# Designing a minibinder for a sulfatase-modifying factor-like domain

The target is a bacterial protein containing a sulfatase-modifying factor enzyme-like domain; the sequence shown may cover just one domain. Its binding site consists mostly of loops, with a short stretch of strand and a few helical residues.

Target sequence: MPSTSSPIPPASSPPPAPIPDDMRGVPGGRFFMGQDDIGEMDERPRHAVLVQPFLLDLTEVTHEAYYRCVETKVCRPHSAASAEANKLGDDRKFRTPTRPISGVSHDDAQAYCRWLDKRLPTEPEWERAARGSDGRTYPWGNEEPTHELAVFGASITQPVGSTPKGAGPYGHLDLAGNVWEWVEDRYDPYAYRRDSADRGVPGSCDDILKTQAELRKTGQEGFTGSNPIPEECEFVLRGGAFNYGARGLRSSNRVHHPGRFRLVMSGFRCARDWPNGPVDAVQ

Starting binder, 65 residues with three helices: MDEEFEQIAHMIENDFDQFPDDDDDDDDIEEQLEGFIKAMISDKEKIEKLEKLVEKKLEERRKRR

Modelled complex:
Amino acid sequence: MPSTSSPIPPASSPPPAPIPDDMRGVPGGRFFMGQDDIGEMDERPRHAVLVQPFLLDLTEVTHEAYYRCVETKVCRPHSAASAEANKLGDDRKFRTPTRPISGVSHDDAQAYCRWLDKRLPTEPEWERAARGSDGRTYPWGNEEPTHELAVFGASITQPVGSTPKGAGPYGHLDLAGNVWEWVEDRYDPYAYRRDSADRGVPGSCDDILKTQAELRKTGQEGFTGSNPIPEECEFVLRGGAFNYGARGLRSSNRVHHPGRFRLVMSGFRCARDWPNGPVDAVQ
Amino acid sequence: MDEEFEQIAHMIENDFDQFPDDDDDDDDIEEQLEGFIKAMISDKEKIEKLEKLVEKKLEERRKRR
Repeated sequence: MPSTSSPIPPASSPPPAPIPDDMRGVPGGRFFMGQDDIGEMDERPRHAVLVQPFLLDLTEVTHEAYYRCVETKVCRPHSAASAEANKLGDDRKFRTPTRPISGVSHDDAQAYCRWLDKRLPTEPEWERAARGSDGRTYPWGNEEPTHELAVFGASITQPVGSTPKGAGPYGHLDLAGNVWEWVEDRYDPYAYRRDSADRGVPGSCDDILKTQAELRKTGQEGFTGSNPIPEECEFVLRGGAFNYGARGLRSSNRVHHPGRFRLVMSGFRCARDWPNGPVDAVQ
Repeated sequence: MDEEFEQIAHMIENDFDQFPDDDDDDDDIEEQLEGFIKAMISDKEKIEKLEKLVEKKLEERRKRR
């Protein structure tokens, strides 16, 4: 039997792949990444990026979900040592099943996503999901953050999806706040200014280290504010976290840590390609 | 080992601009970060080192802004 499914459209427009219950679709298309007016130097210049359609987890990966992977021995347990030593980081509080998993490295996040036949989102994919195509500052729009919109300025995370009014333009929850989210990309402080980086491909670790060394050598103002230029090849995190201020919630904001770090405020969500997903009209 | 200290110190060094300025709604950023450090680190000497790092970052931000 050549087909066991519903009739499909003519060959020139096959239907989009079904969306799993735990993910939401993000249409492909062109959007402007970065921010010139209010952005930090590593958010500049604002530039066009073409994104293919993709699926993104509705929420950050939960403690419960992550530990199903740990039970299979594919994933390792998260870092709980510092959490158990202190009230803020009390691991028992962070083990509530529907709170986001944290205390995981970049490799840990990749291993979890691969276990589900998923991957980490790219940095452009993450920002596309948070901003859509209208240049909004925060996932919900341009309104200043409130505690009904995001989890920030707090002593602990909340269960995923606790601030539904803060949903992004495609319905994703907690893109601002709760935990920082690892993305696939290495951190390049000059990424948006490179000719090759404008094509959405970050440099190799060696190229990034060379650029960082040159930036330190030339003393470029905007990159030496209160934040040092890194001395190792790091990875990007996005979205802000429960123990940070409202400034971290801007969708164009970028932070970076060594991939081996397992900080209590760092988690992730997964992405997947979306075959035949919709594409926005060319702008 | 000092892995927790290293990671917290790196966070303060590299994420400092993600914390509010003194001019915002929030009160004292130094007080907020001190509370976080004490929640995460129990060693008094390490706490003092991290608090000095926060003071250094605050002074650097004032000079550049």

All structures and binding changes here are computed by a model, not measured. Each variant is compared with the parent, the best design so far. Replacements are always in the binder, and target residues are marked as such.

## Helix 1 and the adjoining loop

Problem 1. How does Q7->V/M40->T/K57->Q fare?

Solution. It underperforms badly in silico. In the parent, Q7 lies against target F261 and L263, and Q7 and M40 hydrogen-bond to the backbone of target R262 and N86, respectively. Valine cannot make a side-chain hydrogen bond, but the variant has no reliable modelled placement, and no single replacement can be blamed.

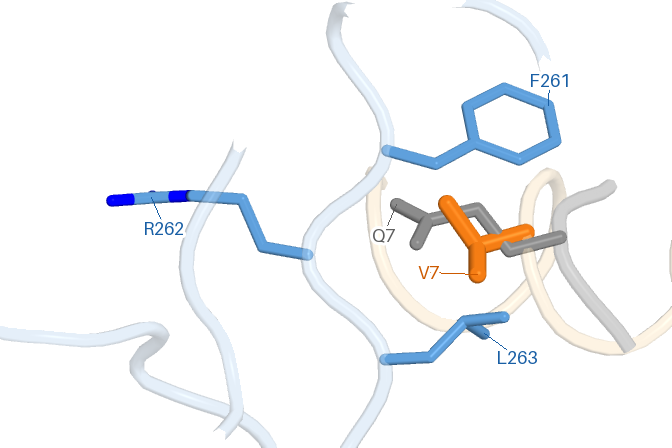
Q7->V near target F261, R262 and L263, with the old side chain gray, the new one orange and target residues blue. Only one of the repeated predictions is pictured each time, with dashes for its possible hydrogen bonds; only those that persist from model to model count as bonds in the text.

Problem 2. What does F19->M do?

Solution. Predicted binding is about level. Both side chains rest on target Y244, suggesting that this loop contact does not require an aromatic ring. F19 stays.

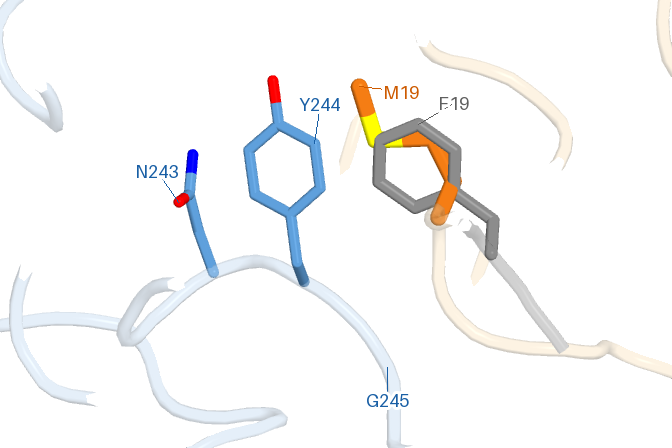
F19->M beside target N243, Y244 and G245.

Problem 3. What follows from D15->F?

Solution. The calculation strongly disfavors it. D15 in helix 1 hydrogen-bonds to target Y244 and H257. Phenylalanine is bulkier and cannot accept those bonds, which may explain why no convincing complex emerges.

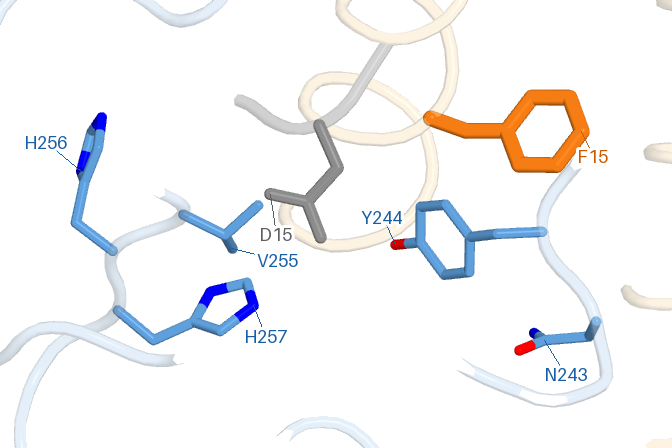
D15->F near target Y244, H256 and H257.

Problem 4. How does Q18->K compare?

Solution. It brings a predicted gain and is carried forward. Lysine gives up a hydrogen bond to target N253 but stays against target W180, Y244 and V255. It adds a salt bridge to target E40 and a backbone hydrogen bond with target G245. A long aliphatic chain with a positive tip seems suited to this hydrophobic patch beside an acid.

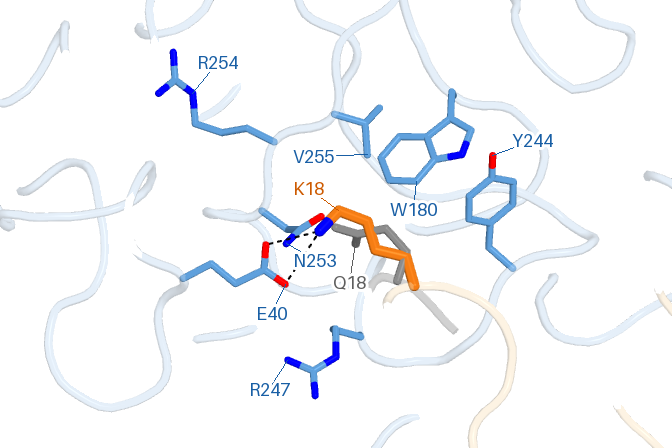
Q18->K among target E40, W180, Y244 and V255.

Problem 5. What is the effect of H10->W?

Solution. The result is a predicted loss. Either ring contacts target H257, P258 and F261, but the binder's E6 loses its contact with target F261. The larger indole may disturb the seating of helix 1.

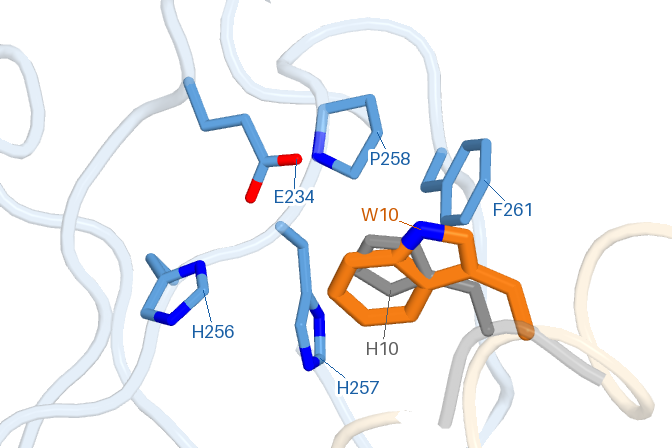
H10->W beside target H257, P258 and F261.

Problem 6. What happens with K18->H/P20->V/A39->R?

Solution. This variant underperforms in silico. H18 hydrogen-bonds to target N253 but lacks the salt bridge to target E40, and V20 loses proline's contacts with target Y244 and G245. Those losses may outweigh the contacts R39 makes from helix 2 to target K87 and L88.

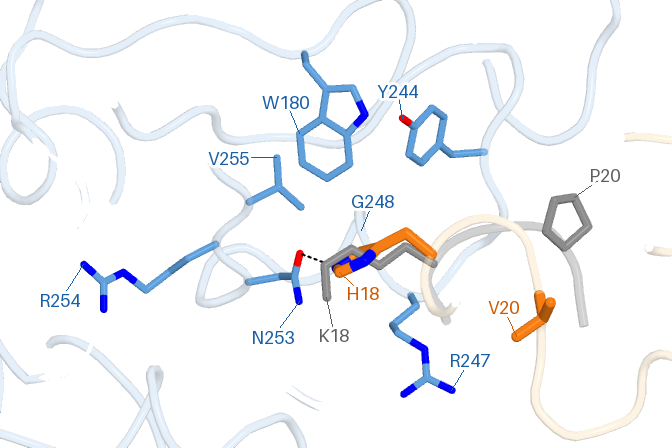
K18->H/P20->V near target W180, Y244, R247 and N253.

Problem 7. Where does E13->L/N14->T/P20->Y land?

Solution. It roughly ties in silico, so the parent stays. Position 13 still meets target P228, and position 14 remains peripheral. Y20 loses proline's close fit, while the binder's D22 gains a salt bridge to target R247, possibly compensating.

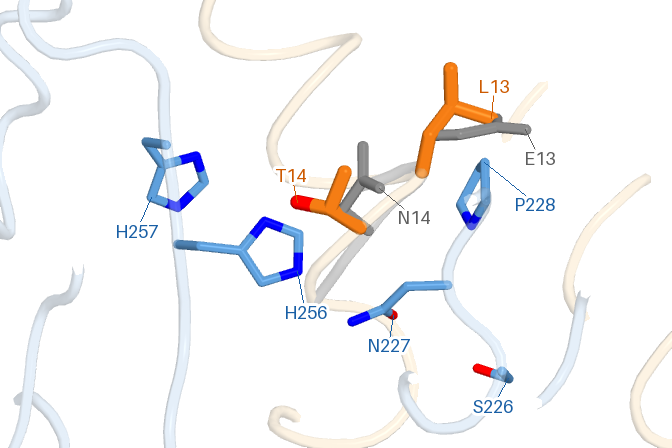
E13->L/N14->T beside target N227, P228 and H256.

Problem 8. What comes of H10->V/D15->H/F19->N/P20->N?

Solution. A large predicted loss follows. The parent's H10 touches target H257, P258 and F261, while D15, F19 and P20 all meet target Y244. The model cannot place the variant reliably, so the individual effects are unknown.

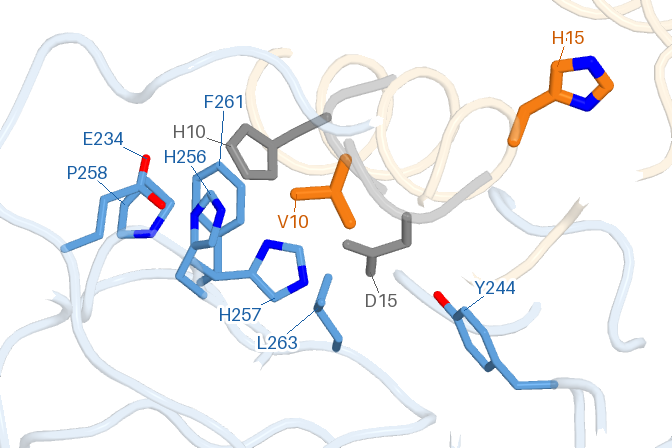
H10->V/D15->H near target Y244, H257 and F261.

## The start of helix 1 and the helix 2 edge

Problem 9. How does E4->K/Q7->E/D21->F/A39->E perform?

Solution. It outperforms the parent in silico, and all four replacements are kept. K4 trades a contact with target A81 for hydrogen bonds to target S79 and the backbone of target A80. E7 preserves glutamine's contacts and also leans on target R262. E39 settles against target L88, while F21 has no consistent partner. The new polar contacts plausibly help, but their contribution is not isolated.

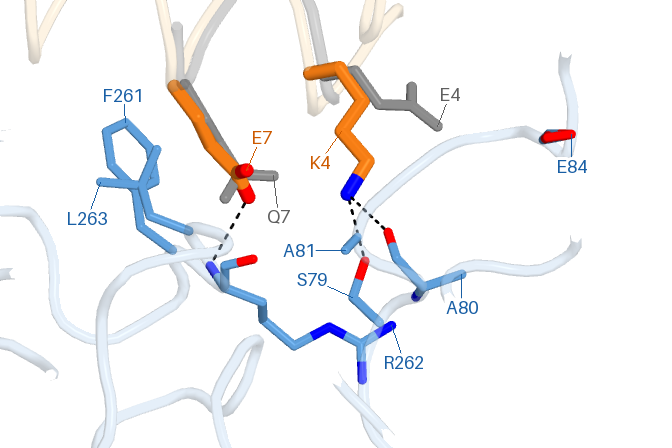
E4->K/Q7->E near target S79, A80, F261 and R262.

Problem 10. What does E6->A/E7->F/D17->E change?

Solution. It is heavily disfavored by the calculation. A6 loses the salt bridge to target R260, and F7 the hydrogen bond to the backbone of target R262. The binder shifts, and the bonds from K4 to target S79 and from D15 to target H257 disappear. New contacts, including E17's backbone bond to target R247, apparently cannot compensate.

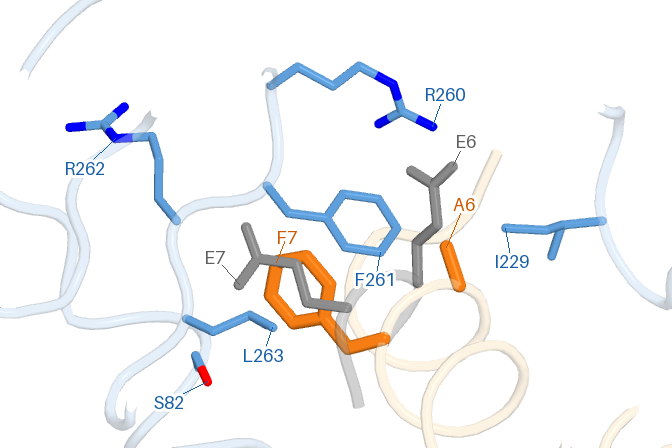
E6->A/E7->F beside target R260, F261 and R262.

Problem 11. What about K4->Q/E7->Q/P20->V?

Solution. The predicted loss is large. Q4 lacks lysine's hydrogen bonds, and V20 leaves target G153, Y244 and G245, whereas Q7 retains most of glutamate's contacts. The binder's D17 also approaches target E40, a possible source of repulsion.

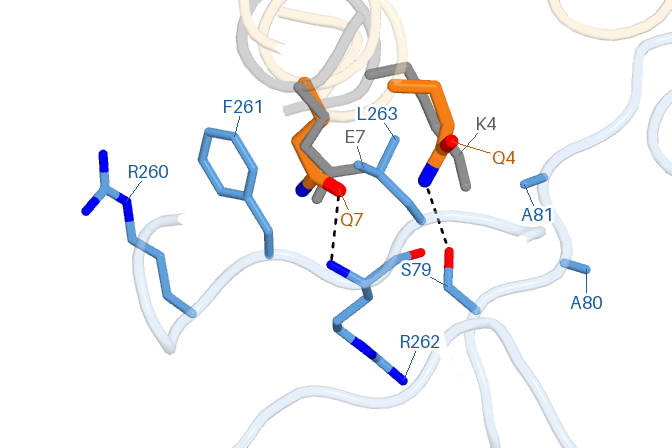
K4->Q/E7->Q near target S79, A81 and R262.

Problem 12. How does D2->S/M40->Q/K46->E turn out?

Solution. The calculation favors it, and it becomes the parent. Q40 turns a packing contact with target A81 into a hydrogen bond to that residue's backbone. K4 gains a bond to the backbone of target R262, and M11 reaches target L263. Q40's amide is a plausible contributor, although S2 and E46, which have no persistent target contacts, could act indirectly.

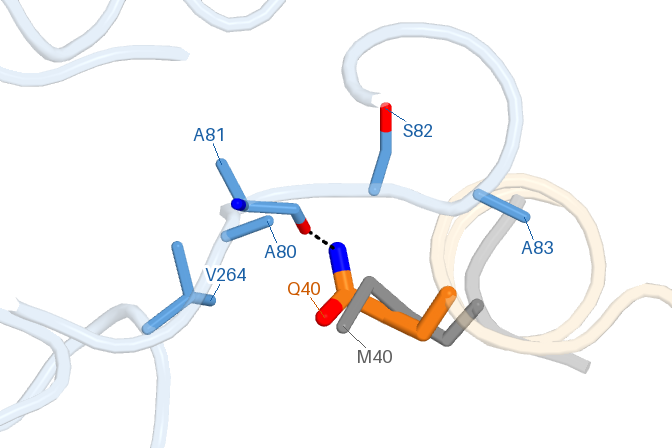
M40->Q beside target A81, S82 and A83.

## The central interface and its flanks

Problem 13. What results from I8->L/H10->Y/D15->V?

Solution. It underperforms by a wide margin in silico, with no dependable bound arrangement. The parent's I8 only grazes the target, but H10 hydrogen-bonds to target E234 and H257, and D15 to target Y244 and H257. Disruption of this network is a likely cause.

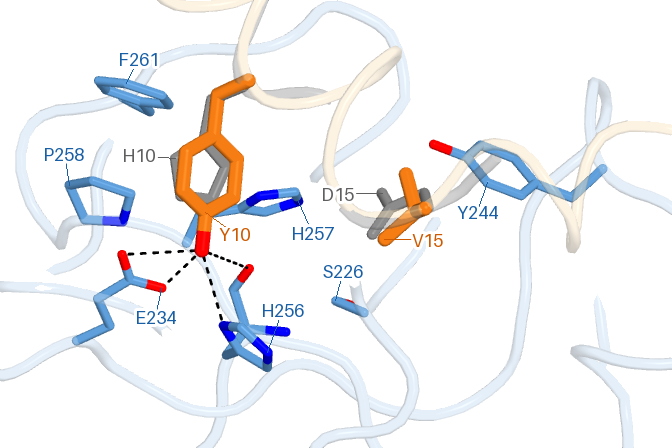
H10->Y/D15->V among target E234, Y244 and H257.

Problem 14. How does M11->L/F19->T/S42->Y fare?

Solution. The calculation strongly disfavors it. L11 still meets target L263 and M265, T19 still meets target Y244, and Y42 reaches target N86, so these contacts do not explain the result. Losses elsewhere may matter: E13, P20 and R64 lose interactions with target P228, G153 and S226, respectively.

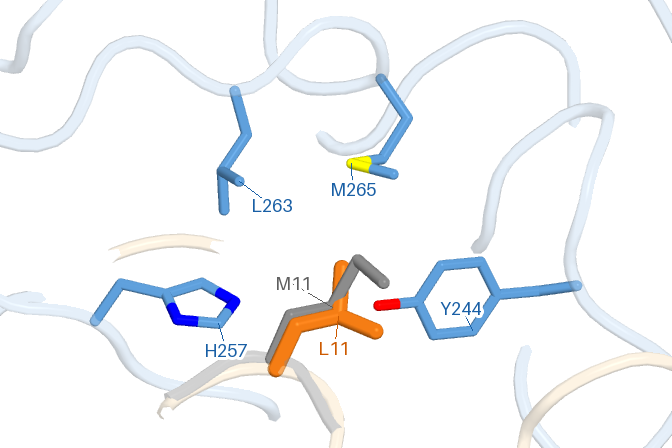
M11->L near target L263 and M265.

Problem 15. What does P20->V do alone?

Solution. It produces a large predicted loss. Proline fits against target G153, Y244 and G245, whereas valine only brushes the last, and the binder's R64 also leaves target S226. Proline's ring may shape the loop in a way that beta-branched valine cannot. Proline is not indispensable in every setting, since tyrosine is tolerated alongside other replacements in variant 7.

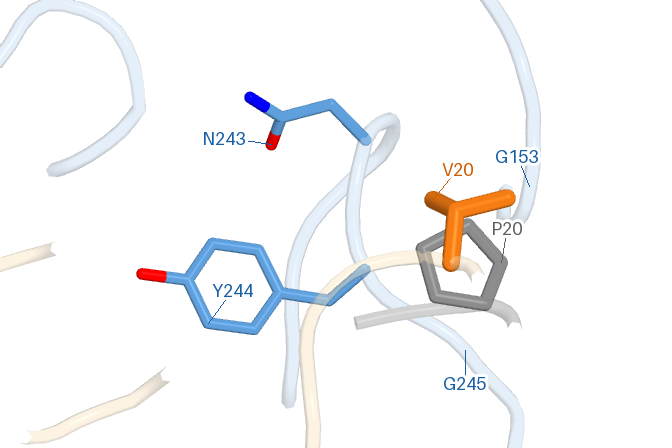
P20->V beside target G153, Y244 and G245.

Problem 16. Where does N14->S/E39->K/I41->L/R64->V stand?

Solution. The prediction is essentially unchanged, and the parent remains. S14 loses a backbone hydrogen bond to target N227, K39 faces target K93 with a like charge in place of a salt bridge, and V64 leaves target S226. Position 41 stays marginal. The contacts do not explain the tie, though these interactions may simply contribute little.

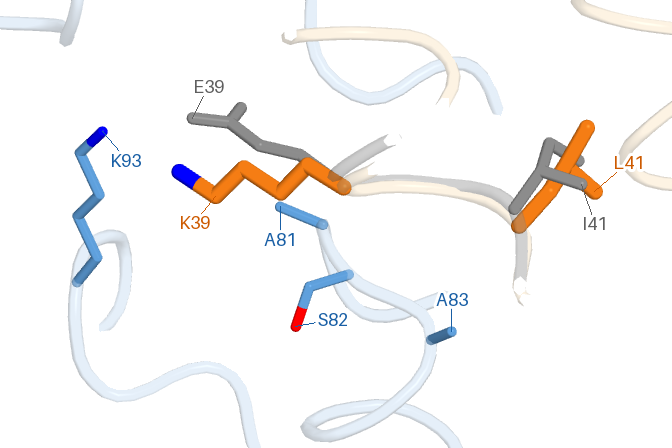
E39->K/I41->L near target A83 and K93.

Problem 17. What happens with E7->I/H10->F/N14->L/P20->W?

Solution. It greatly underperforms in silico, and its placement is uncertain. Nonpolar side chains cannot reproduce E7's hydrogen bond to target R262 or H10's bonds to target E234 and H257. That may contribute, but the four replacements cannot be disentangled.

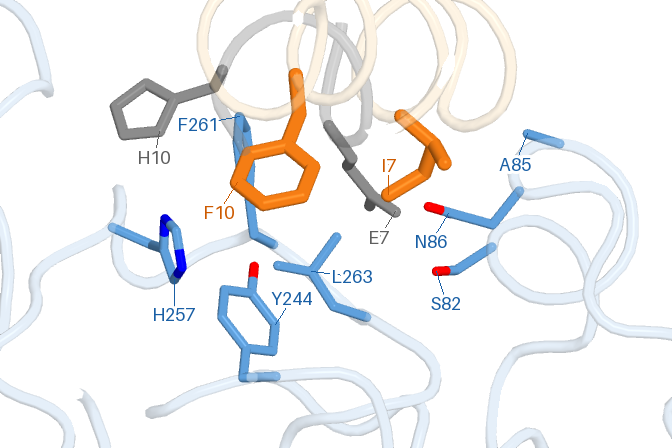
E7->I/H10->F near target H257, F261 and L263.

## The whole interface

The best design is variant 12, which far outperforms the start in silico. It carries D2->S/E4->K/Q7->E/Q18->K/D21->F/A39->E/M40->Q/K46->E.

Final sequence: MSEKFEEIAHMIENDFDKFPFDDDDDDDIEEQLEGFIKEQISDKEEIEKLEKLVEKKLEERRKRR

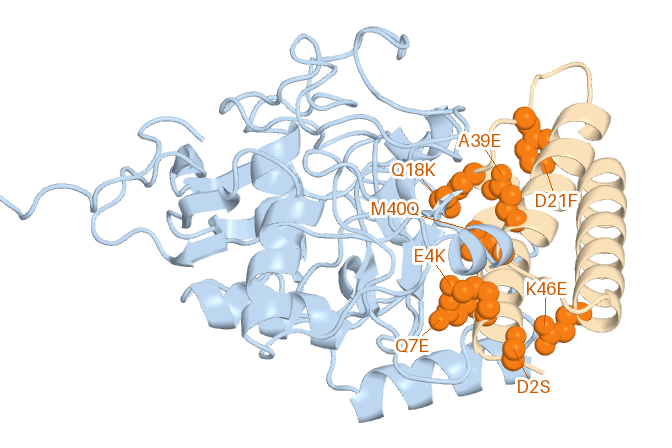
The final complex, with the target pale blue, the binder pale orange and side chains that differ from the start as orange spheres.

The predictions favor an interface carried by helix 1 and its adjoining loop. Single replacements give the clearest evidence: lysine at 18 to pair with target E40, a small hydrogen-bond acceptor such as aspartate at 15 for target Y244 and H257, histidine at 10 beside target H257 and F261, and proline at 20 against target Y244 and G245.

Combined replacements give more tentative support to lysine at 4 near target S79, glutamates at 6 and 7 along target R260 to L263, and glutamine at 40 for the backbone of target A81. M11 and F36 provide nonpolar contact around target M265, though neither is tested alone. Position 19 accepts phenylalanine or methionine.

The calculation disfavors phenylalanine at 15, tryptophan at 10, valine at 20, and combinations that exchange the polar side chains at 6, 7, 10 or 15 for hydrophobic ones.